The target is large ribosomal subunit protein eL22x.

Target sequence: MARVGAKSSGAGAKKKGVSFVIDCSKPVDDTILEIATLEKFLQERIKVRGKAGALGNSVSITRYNGKINVNANSNFSKRYLKYLTKKYLKKYNLRDWLRVIASNKDKNVYEVRYFRIDDEVASYEED

Starting minibinder sequence: SEEERIDRERAKHVQRKAVLKLKIAKSWTKAGMLTLKEALAAVDEIERTFNEEAKGFSEKTTAKMKRVFEKARKKIKEEAIASQ

The two are predicted to dock like this:
Amino acid sequence: MARVGAKSSGAGAKKKGVSFVIDCSKPVDDTILEIATLEKFLQERIKVRGKAGALGNSVSITRYNGKINVNANSNFSKRYLKYLTKKYLKKYNLRDWLRVIASNKDKNVYEVRYFRIDDEVASYEED
Amino acid sequence: SEEERIDRERAKHVQRKAVLKLKIAKSWTKAGMLTLKEALAAVDEIERTFNEEAKGFSEKTTAKMKRVFEKARKKIKEEAIASQ
Repeated sequence: MARVGAKSSGAGAKKKGVSFVIDCSKPVDDTILEIATLEKFLQERIKVRGKAGALGNSVSITRYNGKINVNANSNFSKRYLKYLTKKYLKKYNLRDWLRVIASNKDKNVYEVRYFRIDDEVASYEED
Repeated sequence: SEEERIDRERAKHVQRKAVLKLKIAKSWTKAGMLTLKEALAAVDEIERTFNEEAKGFSEKTTAKMKRVFEKARKKIKEEAIASQ
């Protein structure tokens, strides 16, 4: 089920929404991951008030240079985004090679990175 | 020489990328996400892209990868039969 973060009430200065990035630059540049399919998957699976596919003004999804930008109301959590991105990788059978990793530089950024570093060419030569 | 080392690293990266795409096509065929025809078309496109990026690679490397592409087609055909 989607995780919607109940928030800090009364914190002042909080803006109207939150912004997250899924950085798929490396696998997109390698044409391993097609960014449009991830964008579509998120548009169809993000639930707002329990209903998937009806983003309205609550969630905006855009893409730029191998990255997905998600701008959402304060009820949207980054852990929910990670969950959905993992579901995407499972649906497209990419989990053997790609993982969703939180960025050390920016807490609102996830990176989709290569997981296995073995020499894949050798595995085909064994026959 | 340093130039020769850089050339080997580039060749390794280009080859690894092609092989990874072949493994994904096989996986998608096994999962029923691609028909046999679609999967073989994907292999053709992966090979075309490799050949463009491999301009200037040694004959050993390009001959090796030709064999890899043919082996991938064989494995994908086997996956499509096994998944019926």

All structures here are predicted, and every binding outcome is computed from them rather than measured.

## Candidate 1

Q15M+K17N+V19W+L20M is predicted to bind far worse than the starting design, which remains the parent. In the parent's first helix, Val19 lies against target Glu120, Val121 and Tyr124, and Leu20 against target Ile32, Trp97 and Tyr114. The candidate cannot be placed reliably on the target. Tryptophan may be too bulky at position 19, but no replacement is tested alone.

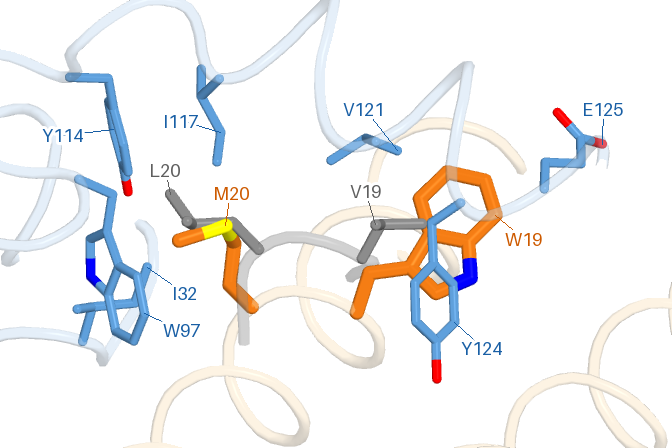
L20M and V19W near target Ile32, Trp97 and Tyr124, with old side chains in gray, new ones in orange and target residues in blue. The close-ups each come from a single predicted structure, whose polar contacts are dashed; a bond that most other predictions lack is treated as absent in the text.

## Candidate 2

I24L is predicted to diminish binding and is not kept. Either side chain at this helix 1 position touches target Ile32, Leu94 and Trp97, so the contacts do not explain the decline. Isoleucine, which branches closer to the backbone, may fit this hydrophobic patch more closely.

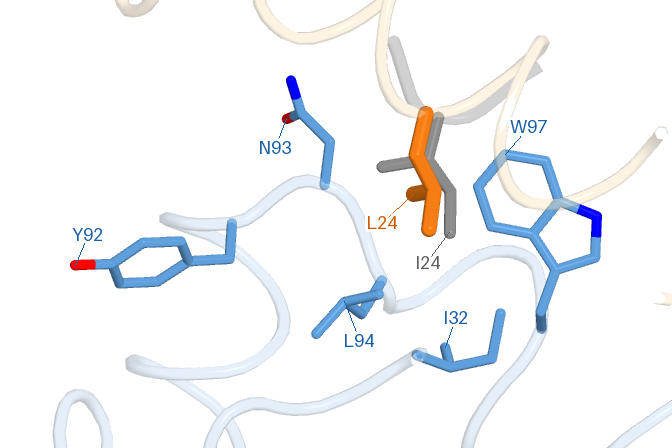
I24L beside target Ile32, Leu94 and Trp97.

## Candidate 3

For K17H+I24M+M33T+A72W, the predicted effect is strongly negative. The parent rests Ile24 on the hydrophobic patch, loop residue Met33 on target Tyr92, and Ala72 of helix 3 on target Tyr124. No dependable binding geometry emerges for the candidate. Crowding by the new tryptophan and a poorer fit at position 24 are both plausible causes.

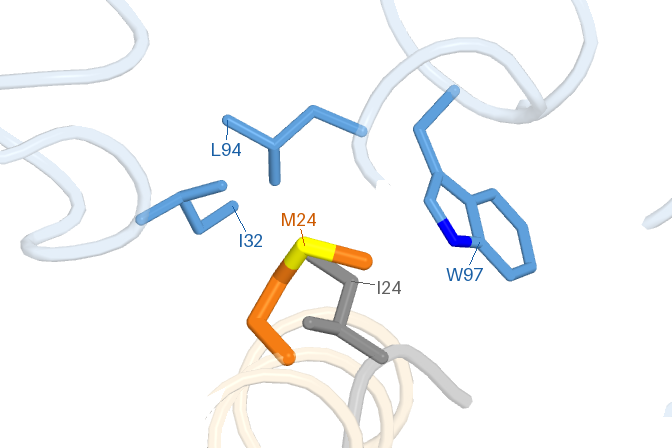
I24M with target Ile32, Leu94 and Trp97.

## Candidate 4

H13R+V19Y+R67Y+K71F is predicted to bind much worse. Binder His13 and Arg67 have little or no contact to lose, whereas Lys71 hydrogen-bonds to the backbone of target Tyr124 and Glu125. A phenylalanine side chain cannot make such bonds, and tyrosine may overfill the space of binder Val19. Both reasons are tentative because the candidate's placement is uncertain.

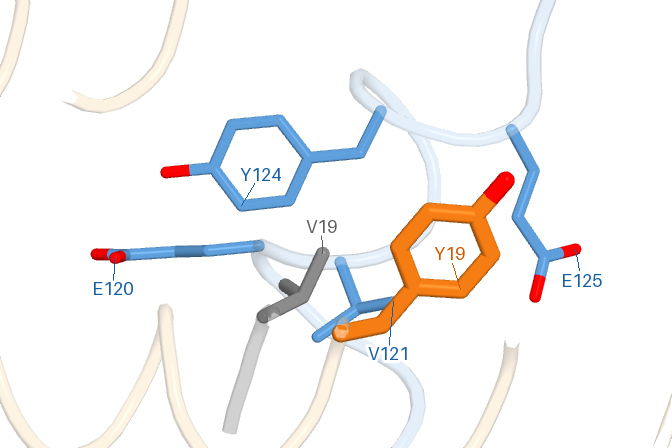
V19Y among target Glu120, Val121, Tyr124 and Glu125.

## Candidate 5

W28R is predicted to boost binding greatly, and this candidate becomes the parent. Late in helix 1, arginine keeps the tryptophan's hydrogen bond to the backbone of target Tyr92 but gives up the packing against that residue. Neighbouring binder Ser27 gains a backbone hydrogen bond to target Asn93. A flexible polar side chain may let the helix settle better against this target loop, although the contact changes are modest for so large a gain.

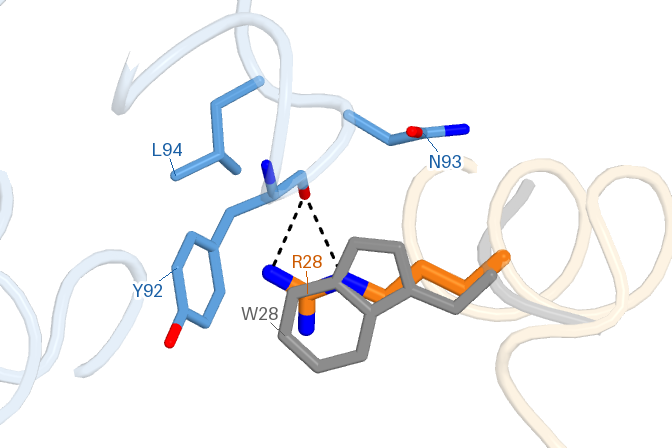
W28R next to target Tyr92, Asn93 and Leu94.

## Candidate 6

I24L, now on the parent carrying Arg28, is again predicted to bind worse. Leucine still meets target Leu94 and Trp97 but no longer reaches Ile32. Since candidate 2 declines with that contact intact, side-chain shape is a likelier common cause than this particular loss.

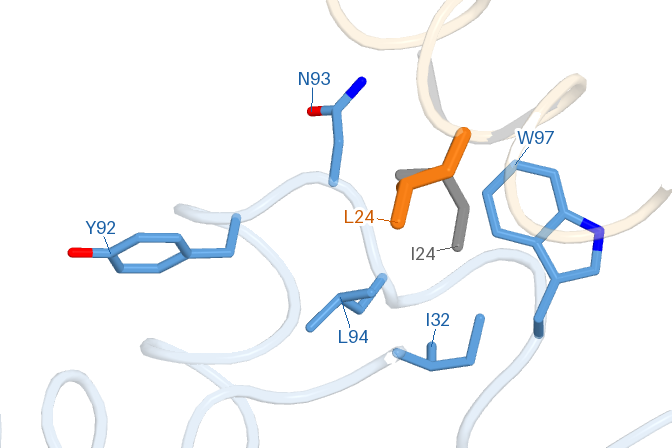
I24L with target Ile32, Asn93, Leu94 and Trp97.

## Candidate 7

A11G+R16E+T62I+E70F has a negative predicted effect. Of these binder positions, only 16 steadily touches the target. Glutamate there preserves the contact with target Val121, but turns a salt bridge with target Asp118 into a close pairing of negative charges. Repulsion probably contributes, and glycine at position 11 may also destabilize helix 1.

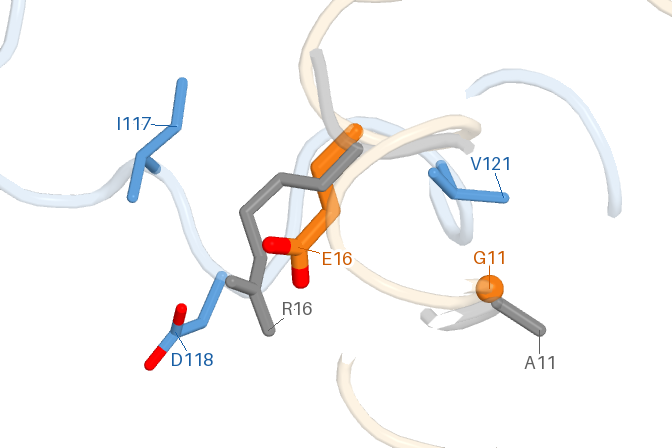
R16E and A11G, shown with target Ile117, Asp118 and Val121.

## Candidate 8

R16P+A18P+K37E+K75R is predicted to diminish binding. Binder Pro16 loses the salt bridge to target Asp118 and only grazes Val121. Binder Arg75 keeps the hydrogen bond to the backbone of target Ser123, but positions 22, 71 and 75 all stop packing against target Tyr124. Proline lacks the amide hydrogen needed within a helix, so distortion of helix 1 may underlie these scattered losses.

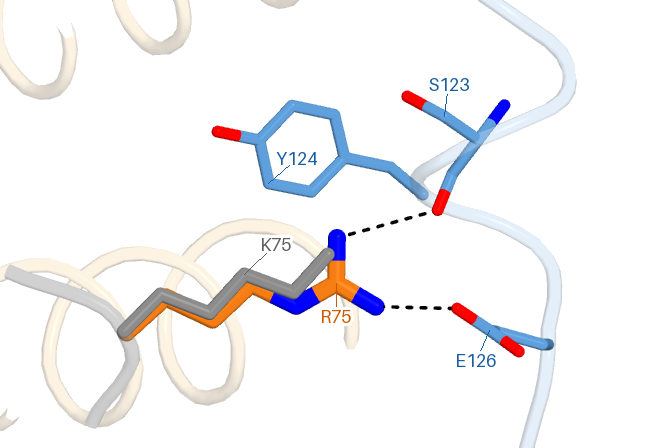
K75R near target Ser123, Tyr124 and Glu126.

## Candidate 9

With K17N+K23F+S27N+A31L, the design is predicted to bind far worse. The parent's Lys23 forms a salt bridge with target Glu120 and a hydrogen bond with Ser123, while its Ser27 hydrogen-bonds to target Asn93. Phenylalanine cannot supply the lysine's polar interactions, which may help explain why the candidate has no reliable docked arrangement.

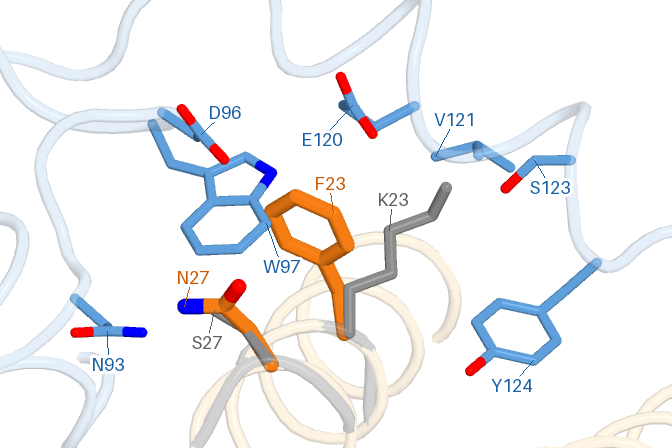
K23F and S27N laid onto the parent's pose, with target Asn93, Trp97, Glu120 and Ser123.

## Candidate 10

The predicted effect of R16M+L20W+K23H+M33W is strongly negative. The replacements remove the basic side chains that pair with target Asp118 and Glu120. They also put large rings where binder Leu20 meets the hydrophobic patch and Met33 meets target Tyr92 and Asn93. Lost charge pairing and crowding could both matter, but the modelled complex is too uncertain to show new contacts.

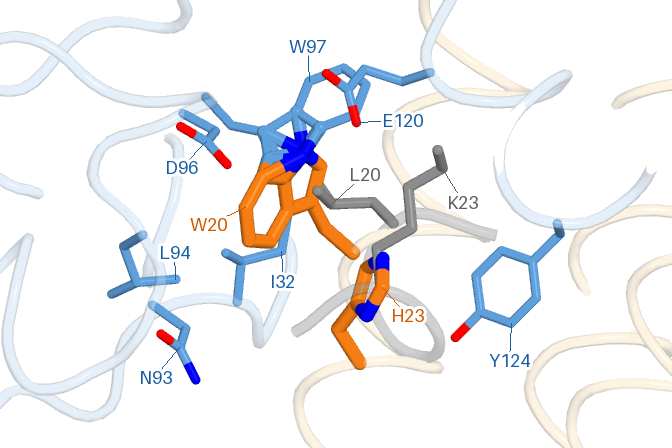
L20W and K23H with target Ile32, Trp97, Glu120 and Tyr124.

## Candidate 11

L22Q+M33L+K64Q+K75S is predicted to diminish binding sharply. Binder Leu33 keeps target Asn93 but loses Tyr92, and binder Gln64 trades a salt bridge with target Glu125 for a hydrogen bond to the Tyr124 backbone. On the binder, Gln22 only brushes that tyrosine, Ser75 makes no lasting contact, and Lys71 and Ala72 lose their packing on it. This broad loosening around target Tyr124 may account for the drop.

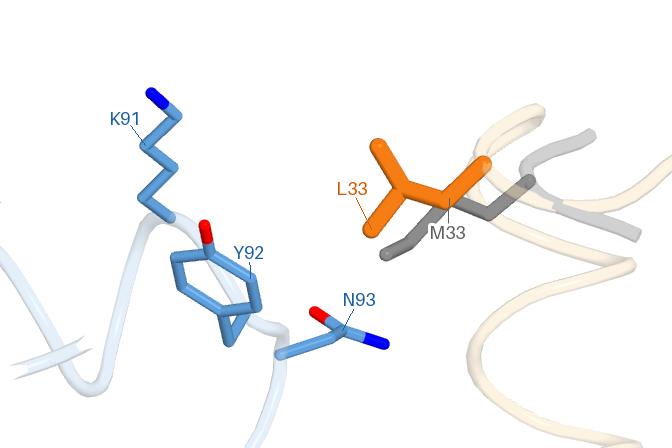
M33L beside target Lys91, Tyr92 and Asn93.

## Candidate 12

H13Y+K17I+L20I+K75R is predicted to bind better, and all four replacements pass into the new parent. Where binder His13 hardly reaches target Asp30, Tyr13 hydrogen-bonds to it and lies against both it and target Lys26. Binder Ile17 adds target Ile32 and Tyr114 to the existing Asp30 contact. Binder Ile20 retains the leucine's partners and adds target Glu120, while binder Arg75 makes the same contacts as lysine. The gain plausibly comes from broader packing along helix 1, though this candidate alone cannot apportion it.

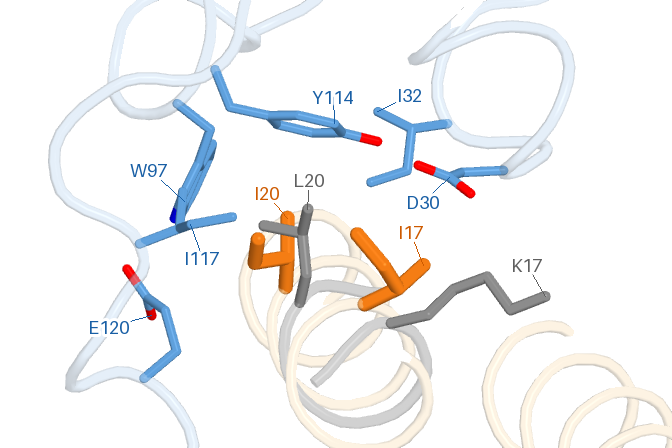
L20I and K17I among target Asp30, Ile32, Trp97 and Tyr114.

## Candidate 13

K71V is predicted to leave binding about unchanged, and the parent keeps Lys71. Valine on helix 3 still rests against target Tyr124 but drops the hydrogen bond to its backbone. That bond therefore appears dispensable as long as the packing remains.

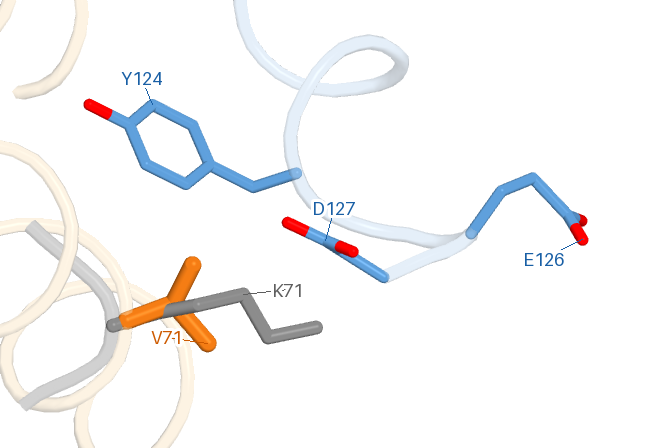
K71V with target Tyr124, Glu126 and Asp127.

## Candidate 14

The reversion I17K is predicted to bind worse. Lysine forms a salt bridge with target Asp30 but gives up target Ile32 and Tyr114, and binder Tyr13 no longer packs against the aspartate. This isolates one replacement from candidate 12 and suggests that hydrophobic coverage is worth more at position 17 than a charge pair.

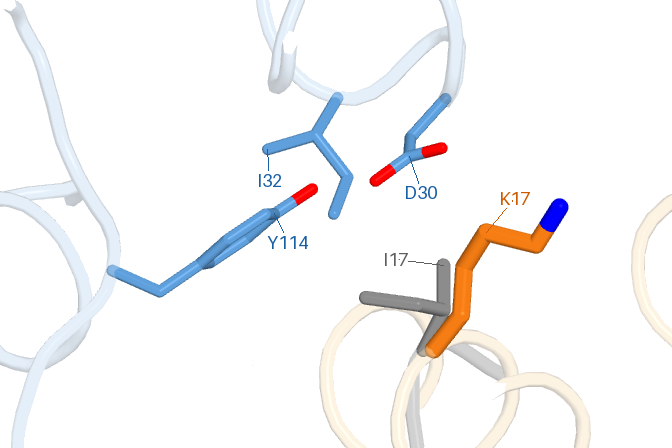
I17K near target Asp30, Ile32 and Tyr114.

## Candidate 15

For Y13F, the predicted effect is negative. Without its hydroxyl, the ring loses both the hydrogen bond and the packing with target Asp30, keeping Lys26 and picking up Tyr114. Binder Ile20 meanwhile loses target Tyr114, and binder Arg75 exchanges its bond to target Ser123 for a salt bridge with Asp127. The hydroxyl likely helps anchor this end of helix 1.

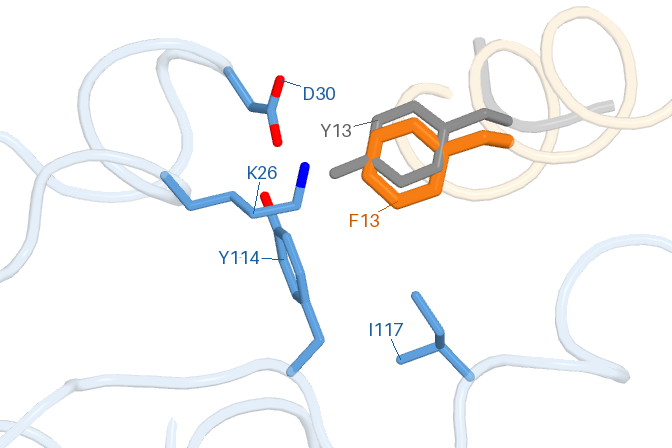
Y13F beside target Lys26, Asp30 and Tyr114.

## Candidate 16

Y13R+Q15L+I17K+T49D is predicted to diminish binding. Binder Arg13 holds none of the tyrosine's contacts, and Lys17 retains only target Asp30. Positions 15 and 49 have little or no contact before or after. In line with candidates 14 and 15, the losses at positions 13 and 17 are the probable cause.

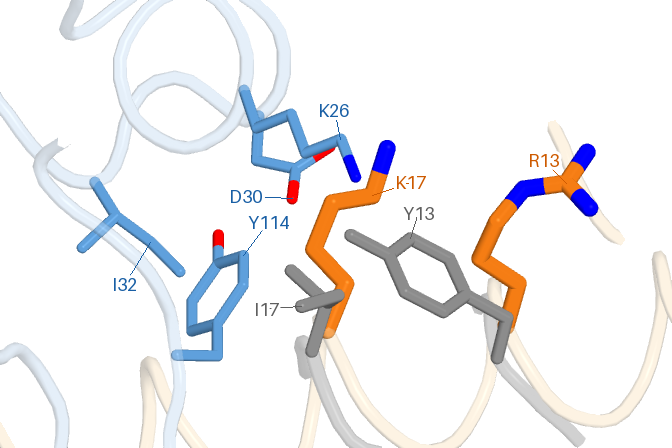
I17K and Y13R with target Lys26, Asp30, Ile32 and Tyr114.

## Candidate 17

V19L+I24V+M33L+A72F is predicted to bind far worse. The binder's shorter Val24 misses target Ile32, and its Leu33 only skims target Lys91 and Asn93. Its larger Leu19 and Phe72 still touch target Tyr124, but may displace that segment. Consistent with this, binder Arg16 loses its salt bridge to target Asp118 and binder Lys23 its hydrogen bond to target Ser123.

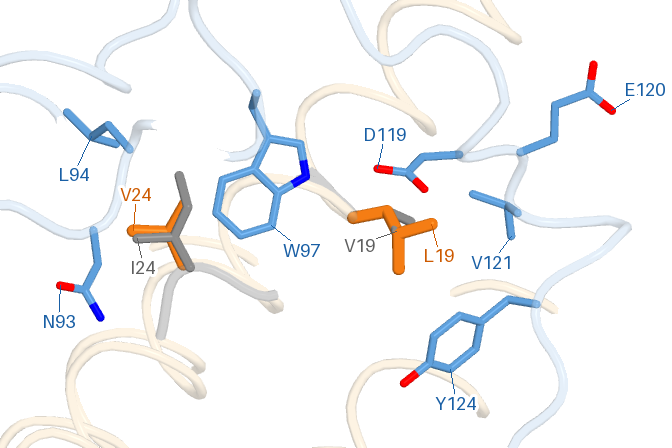
V19L and I24V with target Leu94, Trp97, Val121 and Tyr124.

## Candidate 18

Y13K+R16A+I24K+R67E has a strongly negative predicted effect. Binder Lys13 brings a positive charge close to target Lys26, and binder Ala16 cannot pair with target Asp118. Binder Lys24 hydrogen-bonds to the backbone of target Ile32, but places a charge at the hydrophobic patch. Hydrogen bonds from binder Ser27 and Arg28 to the target also disappear, so several penalties probably combine.

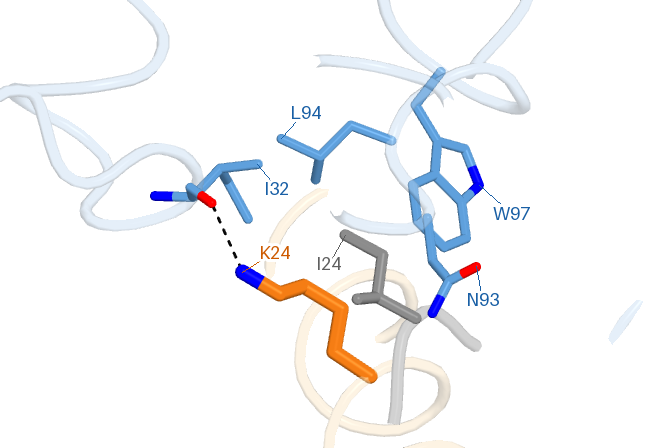
I24K among target Ile32, Asn93, Leu94 and Trp97.

## Final design

The best design is candidate 12, which carries H13Y+K17I+L20I+W28R+K75R. Its interface is modelled with confidence, and it is predicted to bind far better than the start.

Final sequence: SEEERIDRERAKYVQRIAVIKLKIAKSRTKAGMLTLKEALAAVDEIERTFNEEAKGFSEKTTAKMKRVFEKARKRIKEEAIASQ

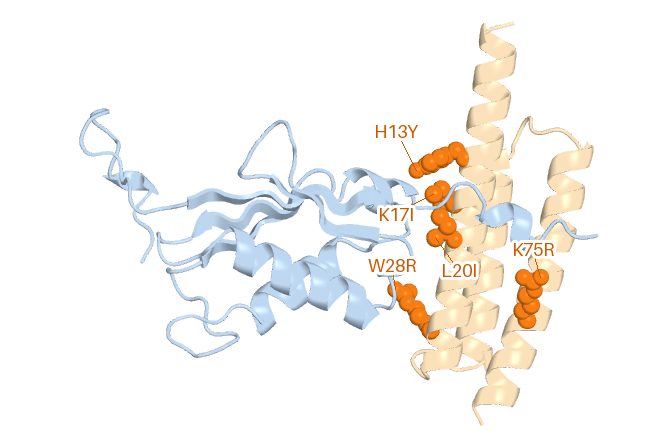
The whole final complex, with the target in pale blue, the binder in pale orange and side chains that differ from the start as orange spheres.

## What the target wants

The predictions favor a hydrophobic stripe on binder helix 1, with Ile17, Ile20 and Ile24 covering target Ile32, Leu94, Trp97, Tyr114 and Ile117. Single replacements support isoleucine over lysine at position 17 and over leucine at 24. The preference at 20 is not isolated.

Around this stripe, they favor matched polar groups. The best supported are binder Tyr13, whose hydroxyl reaches target Asp30, and binder Arg28, which bonds to the backbone of target Tyr92. Binder Arg16, Lys21, Lys23 and Ser27 engage target Asp118, Thr31, Glu120 and Asn93, respectively, though none is tested alone. Binder Met33 covers target Tyr92 and Asn93. The binder's compact Val19, Val68 and Ala72 surround target Tyr124 along with its Lys71 and Arg75, and position 71 also accepts valine.

Candidates predicted to bind worse include those with larger side chains at binder positions 19 or 72, prolines in helix 1, a charge at 24, no basic residue at 16 or 23, or like charges facing target Lys26 or Asp118. These features appear only in combined replacements, so avoiding each one is a precaution inferred from the set.